# Interface mutations in a minibinder against a TusA family sulfurtransferase

A lone phenylalanine stood in the binding site of the target, a sulfurtransferase TusA family protein from Cyanobacteriota. With neighbouring proline, leucine and valine side chains, it formed a nonpolar helical patch bordered by charged and polar residues.

Target sequence: MPNPDLDLRGVPCPLSFVRAKLYLEQVPTGTQTVLWVDLGEPVEQVPHSLRTDGYGVAVTPAVDYGVLTVQKS

Starting minibinder, 73 residues: SNEEKKKKIKELVEILLEEIEKVIEKQGGKFDIEKVAKIVNRKIDKIFKNVSKMSDAEIVNALLKIIKKVLAQ

Predicted starting complex, target first:
């Protein structure tokens, strides 16, 4: 199975999008980052939080979690 | 209500500062969480004049900007 750059399964909001944002602050501009999040609130709220801060986010469902591909421009 | 929103904002500050402390400590730095929390809490009153219509994600983004300014000093 592929590994994410940051696995946030089991992490509820707001902690899920807090951790996502802090991780992305440290990645180089111009890279893609793959996150895994729980379905339900995190798969809706983490992309919203990141898009609000200007990240590009593509959401792809897996069987029982969400895959977020985040572009830092 | 406004009181419930203020309580949530203080919880978000605690979550953010605890996660930031972990990042700084992993990098070998030091972080006076109590001192930073006092400064951030004084600035929250200015932000909260407009907070009643902000989502949790927008509040986290605004708080993170304040914390970064405090840490840059």
């Amino acid at each position: 199975m592929p590994n994410p750059d940051l696995d946030l399964r089991g992490v509820p909001c707001p902690l899920s999008f807090v951790r996502a944002k802090l991780y992305l602050e440290q990645v180089p501009t111009g890279t893609q980052t793959v996150l895994w999040v729980d379905l339900g609130e995190p798969v809706e709220q983490v992309p919203h939080s990141l898009r609000t801060d200007g990240y590009g986010v593509a959401v792809t469902p897996a069987v029982d979690y969400g895959v977020l591909t985040v572009q830092k421009s | 209500s406004n009181e419930e929103k203020k309580k949530k904002i203080k919880e978000l500050v605690e979550i953010l500062l605890e996660e930031i402390e972990k990042v700084i400590e992993k990098q070998g730095g030091k972080f006076d969480i109590e001192k930073v929390a006092k400064i951030v809490n004084r600035k929250i009153d200015k932000i909260f004049k407009n907070v009643s219509k902000m989502s949790d994600a927008e509040i986290v983004n605004a708080l993170l900007k304040i914390i970064k300014k405090v840490l840059a000093q």

All structures and outcomes came from computational prediction, and none was confirmed by experiment.

In helix 1 of the starting binder, L12 rested on target P14, I15 and L16 on target V18, and I20 on target L22. Binder E19 formed a salt bridge with target R19, close to the like charge of binder K22. In helix 3, A57 met target S49, while V60 lay against target F17, V18 and K21. Binder N61 hydrogen-bonded to target K21, and binder K68 paired with target E25.

Each round mutated the current lead, the best design up to that point, and was compared with it. Residues belong to the binder unless labelled as the target's.

## The nonpolar patch and its flanking salt bridges

In round 1, E19K/V60L was predicted to impair binding severely. E19 had lain across target L15 and V18 while pairing with target R19, and V60 had sat on the nonpolar patch. The variant could not be placed reliably. Charge repulsion from the lysine or crowding by the larger leucine could have been responsible.

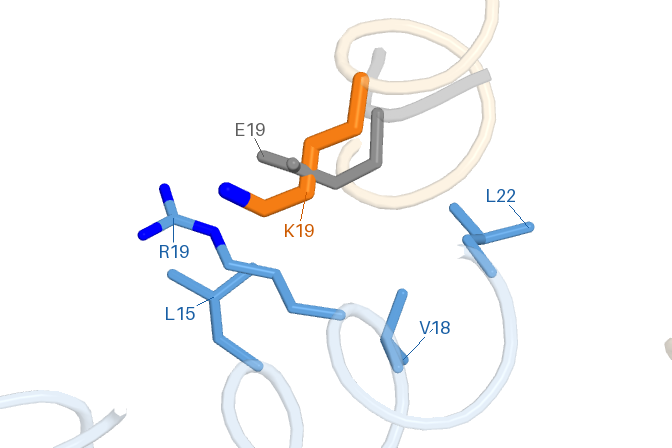
E19K laid onto the earlier design's pose near target L15, V18, R19 and L22, with the old side chain gray, the new one orange and target residues blue. Each close-up shows one of several predicted models, with close polar atoms joined by dashes; the discussion ignores those that don't recur across predictions.

Round 2 introduced L12M/L16V, which was predicted to be harmful. Both helix 1 positions kept their partners, target P14 and V18 respectively, but neighbouring I15 lost contact with target V18. The altered side chains may have shifted how the helix sat on the patch.

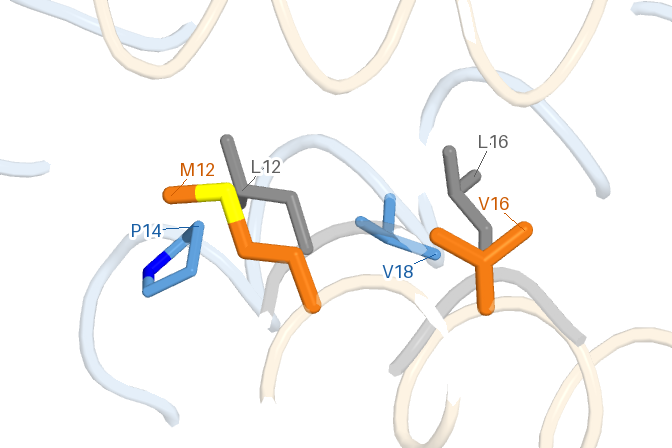
L12M and L16V beside target P14 and V18.

L16T/A57V, in round 3, was predicted to be harmless but no improvement, and was not kept. T16 only grazed target V18, where leucine had packed, whereas V57 added target F17 and H48 to alanine's contact with target S49. I15 also reached target L15. Gains and losses may have cancelled.

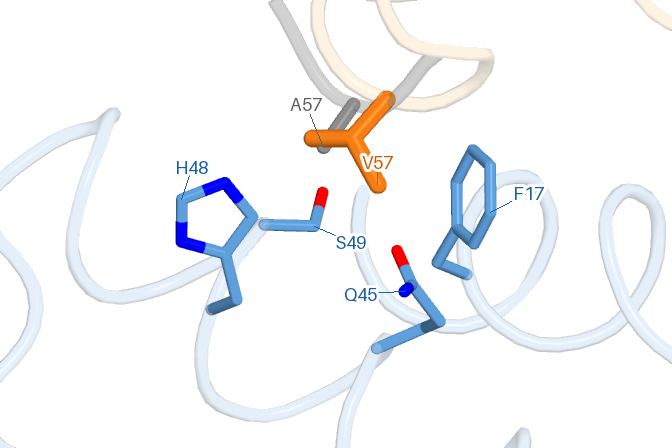
A57V with target F17, Q45, H48 and S49.

For L16A/K68R in round 4, the prediction was a large loss of binding. No dependable complex emerged to show the new contacts. Alanine removed most of the side chain that had covered target V18, and arginine, although still positive, may have fitted the salt bridge to target E25 less well than lysine.

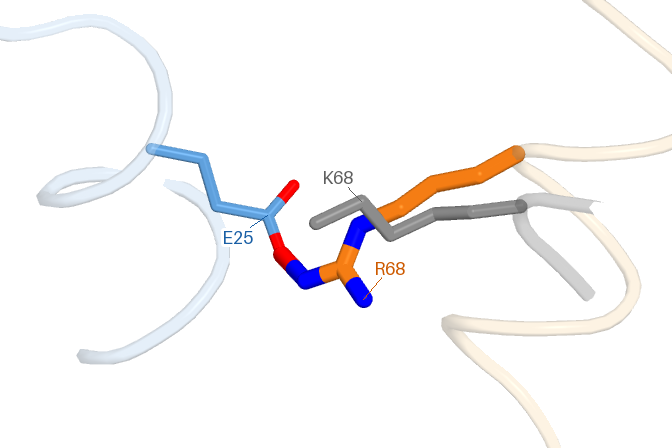
K68R opposite target E25.

Round 5 combined F31M/A57V and was predicted to improve binding, making this variant the current lead. V57 again extended from target S49 to target F17 and H48, plausibly filling space that alanine had left open. Q27 gained a hydrogen bond to target Q26, while I15 left target V18. Loop position 31 had no steady target contact before or after, but an indirect contribution could not be excluded.

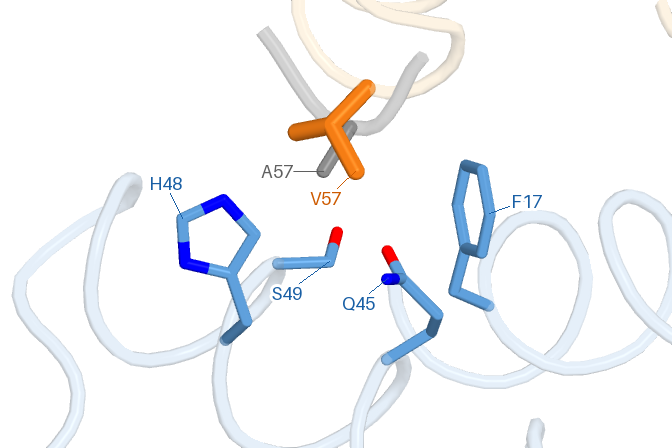
A57V among target F17, Q45, H48 and S49.

## Helix 3 and the polar rim

In round 6, V23L/L64N was predicted to be very harmful. V23 in helix 1 had rested against target Q26, and L64 in helix 3 had lightly touched target K21 and L22. The variant's binding mode was uncertain. Replacing leucine with polar asparagine may have weakened packing at the interface or within the binder, although V23L could also have contributed.

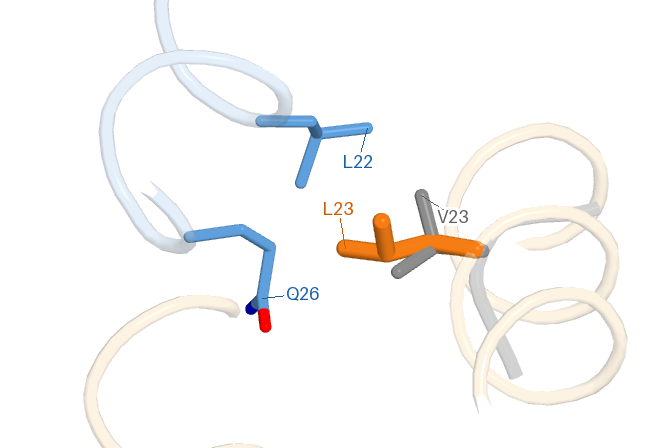
V23L near target L22 and Q26.

V57I/K68S followed in round 7 and was predicted to impair binding greatly. No reliable placement was found. Serine could not preserve the salt bridge from K68 to target E25, and isoleucine added bulk where valine had fitted against target F17, H48 and S49. Either might explain the loss.

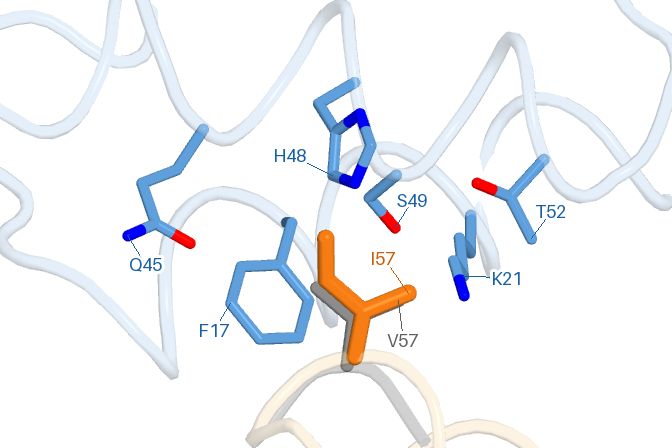
V57I with target F17, K21, Q45, H48, S49 and T52.

Round 8 tested Q27S/D56W, with a strongly harmful predicted effect. The shorter serine lost the hydrogen bond to target Q26, and tryptophan, despite its size, merely brushed target F17 as aspartate had. L12 also came away from target P14 and E19 from target V18, suggesting a broader loosening of helix 1.

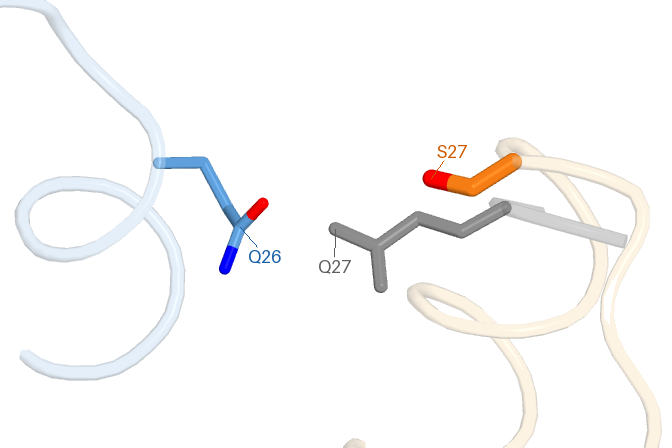
Q27S opposite target Q26.

L16T/N61S, in round 9, was predicted to be helpful, and both mutations were carried forward. Where N61 had hydrogen-bonded to target K21, S61 bonded to both target K21 and D53. T16 again retained only a glancing contact with target V18. The compact serine may have let helix 3 settle more comfortably against the target, though it was not tested alone.

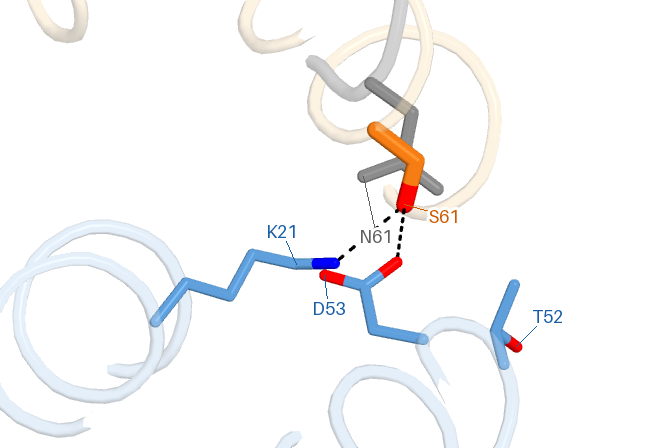
N61S beside target K21, T52 and D53.

In round 10, I15M/S61N was predicted to weaken binding sharply. The restored asparagine kept the bond to target K21 but not the one to target D53. M15 made no steady contact where isoleucine had met target L15, and E19 slipped off target V18. Both helices lost contacts, so neither mutation could be singled out.

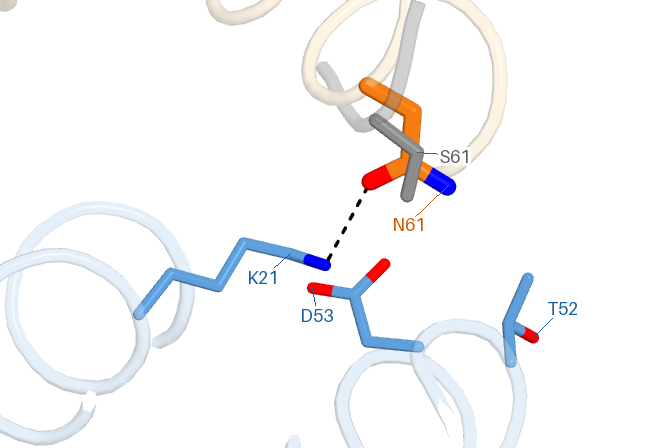
S61N beside target K21, T52 and D53.

## Contacts along both binding helices

Round 11 brought L12D/Q27L, predicted to be highly harmful. The complex could not be modelled with confidence. Aspartate put a charge where leucine had covered nonpolar target P14, while leucine removed the amide that had bonded to target Q26. Each probably mismatched the polarity of its partner.

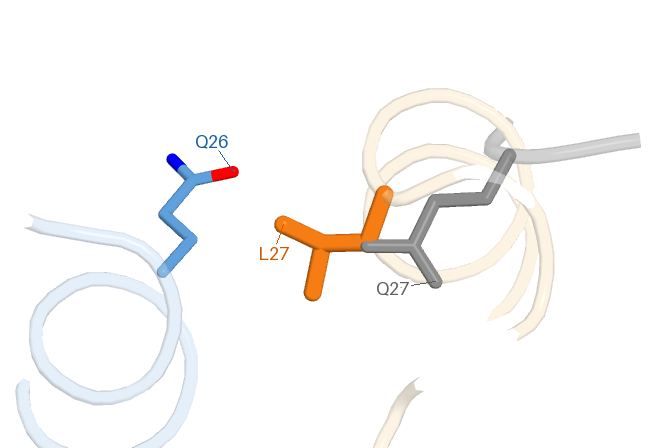
Q27L opposite target Q26.

With E19I/S61R in round 12, predicted binding fell steeply. The variant had no trustworthy position on the target. Isoleucine could not replace the salt bridge to target R19, and arginine introduced a long, positive side chain where serine had bonded to target K21 and D53. Lost attraction, crowding or repulsion from target K21 were all plausible causes.

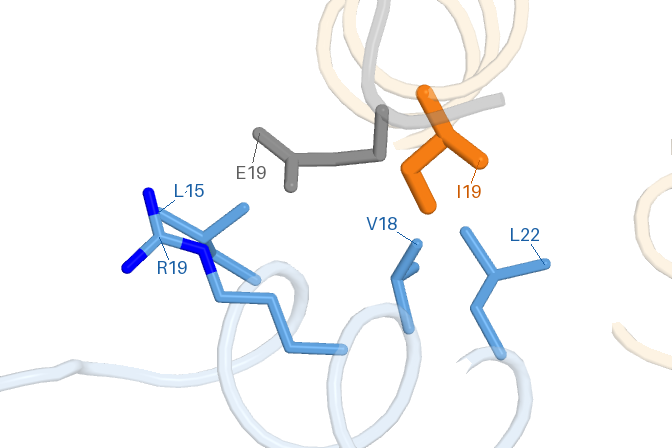
E19I laid onto the earlier design's pose, with target L15, V18, R19 and L22.

L12I/V23F was predicted to impair binding markedly in round 13. I12 barely reached target P14, which leucine had covered, while F23 packed against target L22 and Q26, which valine had only skimmed. The added contact was not enough, perhaps because the ring displaced helix 1 or because the loss at target P14 mattered more.

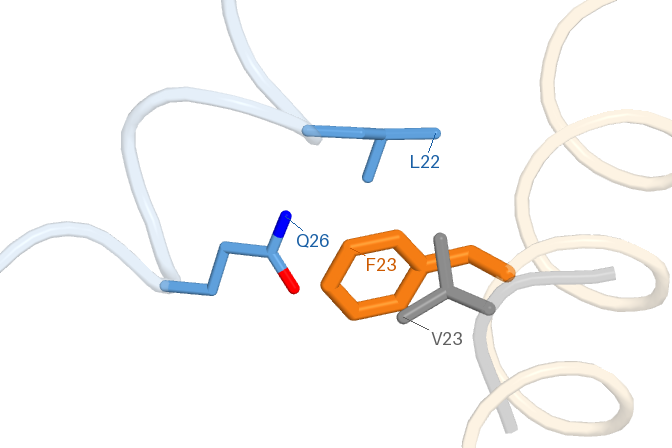
V23F near target L22 and Q26.

In round 14, V57E/S61I was predicted to be very harmful. No convincing bound arrangement was obtained. Glutamate may have been a poor substitute for valine beside the ring of target F17, and the isoleucine side chain could not reproduce serine's hydrogen bonds to target K21 and D53.

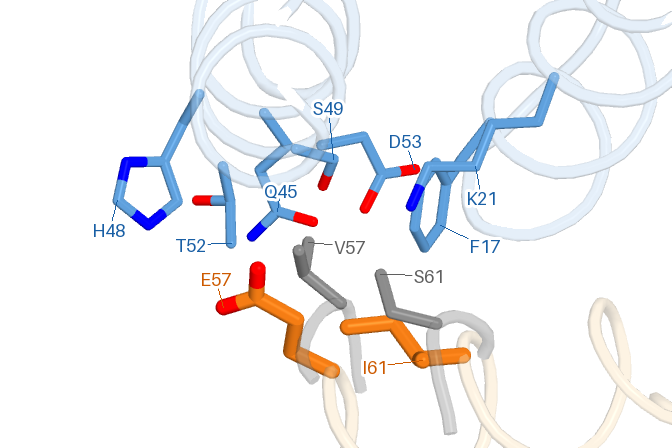
V57E and S61I with target F17, K21, Q45, H48, S49, T52 and D53.

Round 15 paired L12F/V57H and was predicted to impair binding. F12 stayed on target P14. H57 kept valine's partners, reached target Q45 and hydrogen-bonded to target Q45 and S49, but Q27 lost its bond to target Q26. The richer local contacts did not explain the decline, although burying a polar ring may have carried a cost.

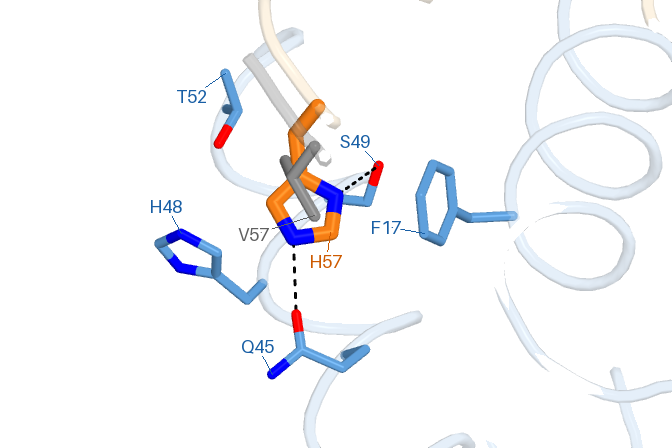
V57H among target F17, Q45, H48, S49 and T52.

E19D/K22I, in round 16, was predicted to be severely harmful. It retained the acid and removed a like charge near target R19, yet yielded no reliable complex. Aspartate may have been too short to pair with that arginine while also lying across target L15 and V18, though the effect of K22I was not separated.

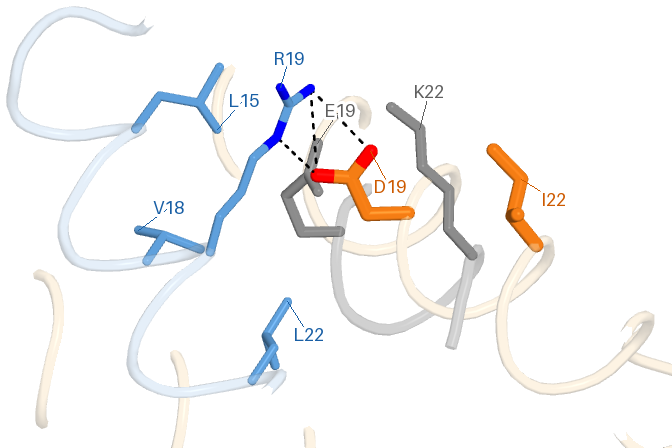
E19D and K22I with target L15, V18, R19 and L22.

## The target helix from P14 to L22

In round 17, K8R/I15M was predicted to improve binding, and the variant became the current lead. R8 lightly touched target P14, where lysine had made no steady contact, and M15 kept isoleucine's contact with target L15. In helix 3, D56 gained target P14, V57 exchanged target H48 and S49 for target C13 and P14, and V60 left target K21. These distant changes suggested that the binder had resettled toward the proline. I15M had also been part of the round 10 loss, so its partner mutation appeared to matter.

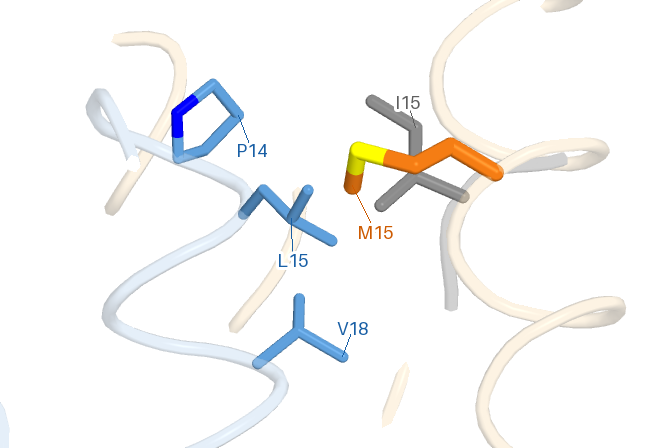
I15M beside target P14, L15 and V18.

Round 18 tested E21Q/S61N, which was predicted to impair binding greatly. Position 21 in helix 1 had no steady target contact in either form. S61 had by then come to rest on target F17, whereas N61 hydrogen-bonded to target K21 and D53. D56 and V57 lost their new contacts, and V57 returned to target H48 and S49. Together with round 10, this suggested that small size at position 61 mattered more than hydrogen bonding.

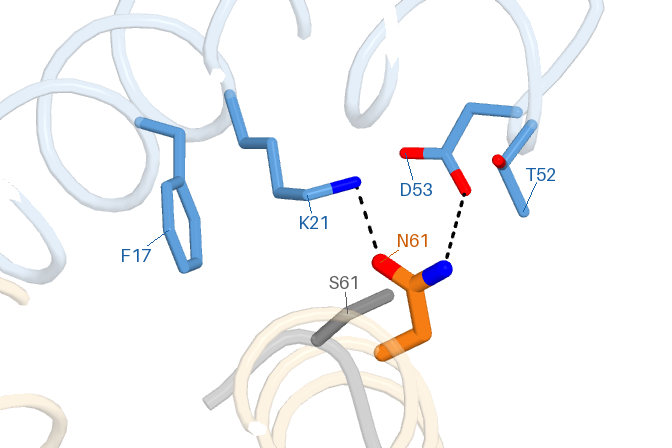
S61N with target F17, K21, T52 and D53.

I20V/A37K, in round 19, was predicted to be harmless, leaving binding about the same, and was not adopted. Valine preserved isoleucine's contact with target L22, and position 37 in helix 2 remained outside the interface. M15 and L64 both gained contact with target V18, without evident benefit.

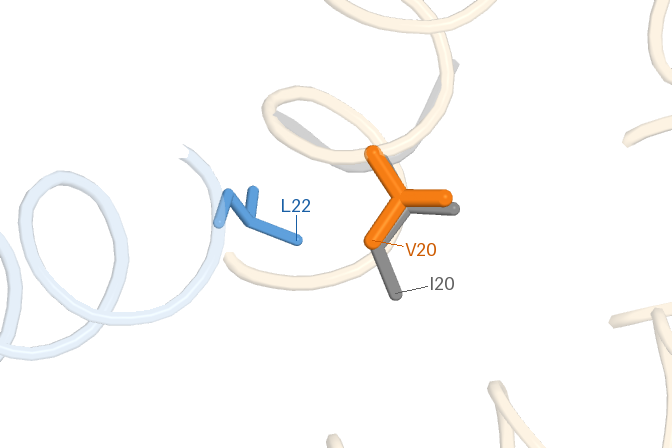
I20V beside target L22.

## The assembled interface

The best design came from round 17 and carried K8R/I15M/L16T/F31M/A57V/N61S. It was predicted to bind far better than the starting design, with a confidently modelled interface.

Final sequence: SNEEKKKRIKELVEMTLEEIEKVIEKQGGKMDIEKVAKIVNRKIDKIFKNVSKMSDVEIVSALLKIIKKVLAQ

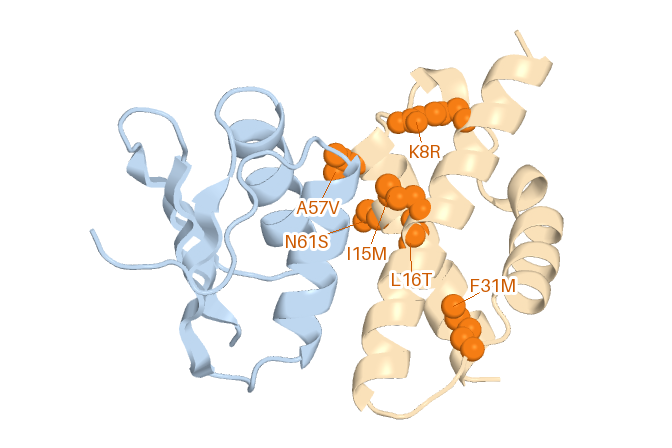
The whole final complex, with the target pale blue, the binder pale orange and side chains that differ from the start as orange spheres.

The predictions favored nonpolar coverage of the central patch, with polar partners at its edges. Because mutations came in pairs, the preferences at single positions remained inferences. On helix 1, the favored arrangement had glutamate at position 19, long enough to cross target L15 and V18 and pair with target R19. Around it, M15 covered target L15, aliphatic residues at 20 and 23 met target L22, and the Q27 amide bonded to target Q26. On helix 3, it had compact side chains: V57 against target C13, P14, F17 and Q45, V60 against target P14 and V18, and S61 against target F17. D56 on target P14 and L64 on target K21 completed that face.

The predictions disfavored variants that reversed, removed or shortened the acid at 19, enlarged V23, D56, V57, V60 or S61, or put polar residues at 12 or 64. Every variant that replaced L12, Q27 or K68 also fared worse, although L12 and K68 were not among the final design's main contacts.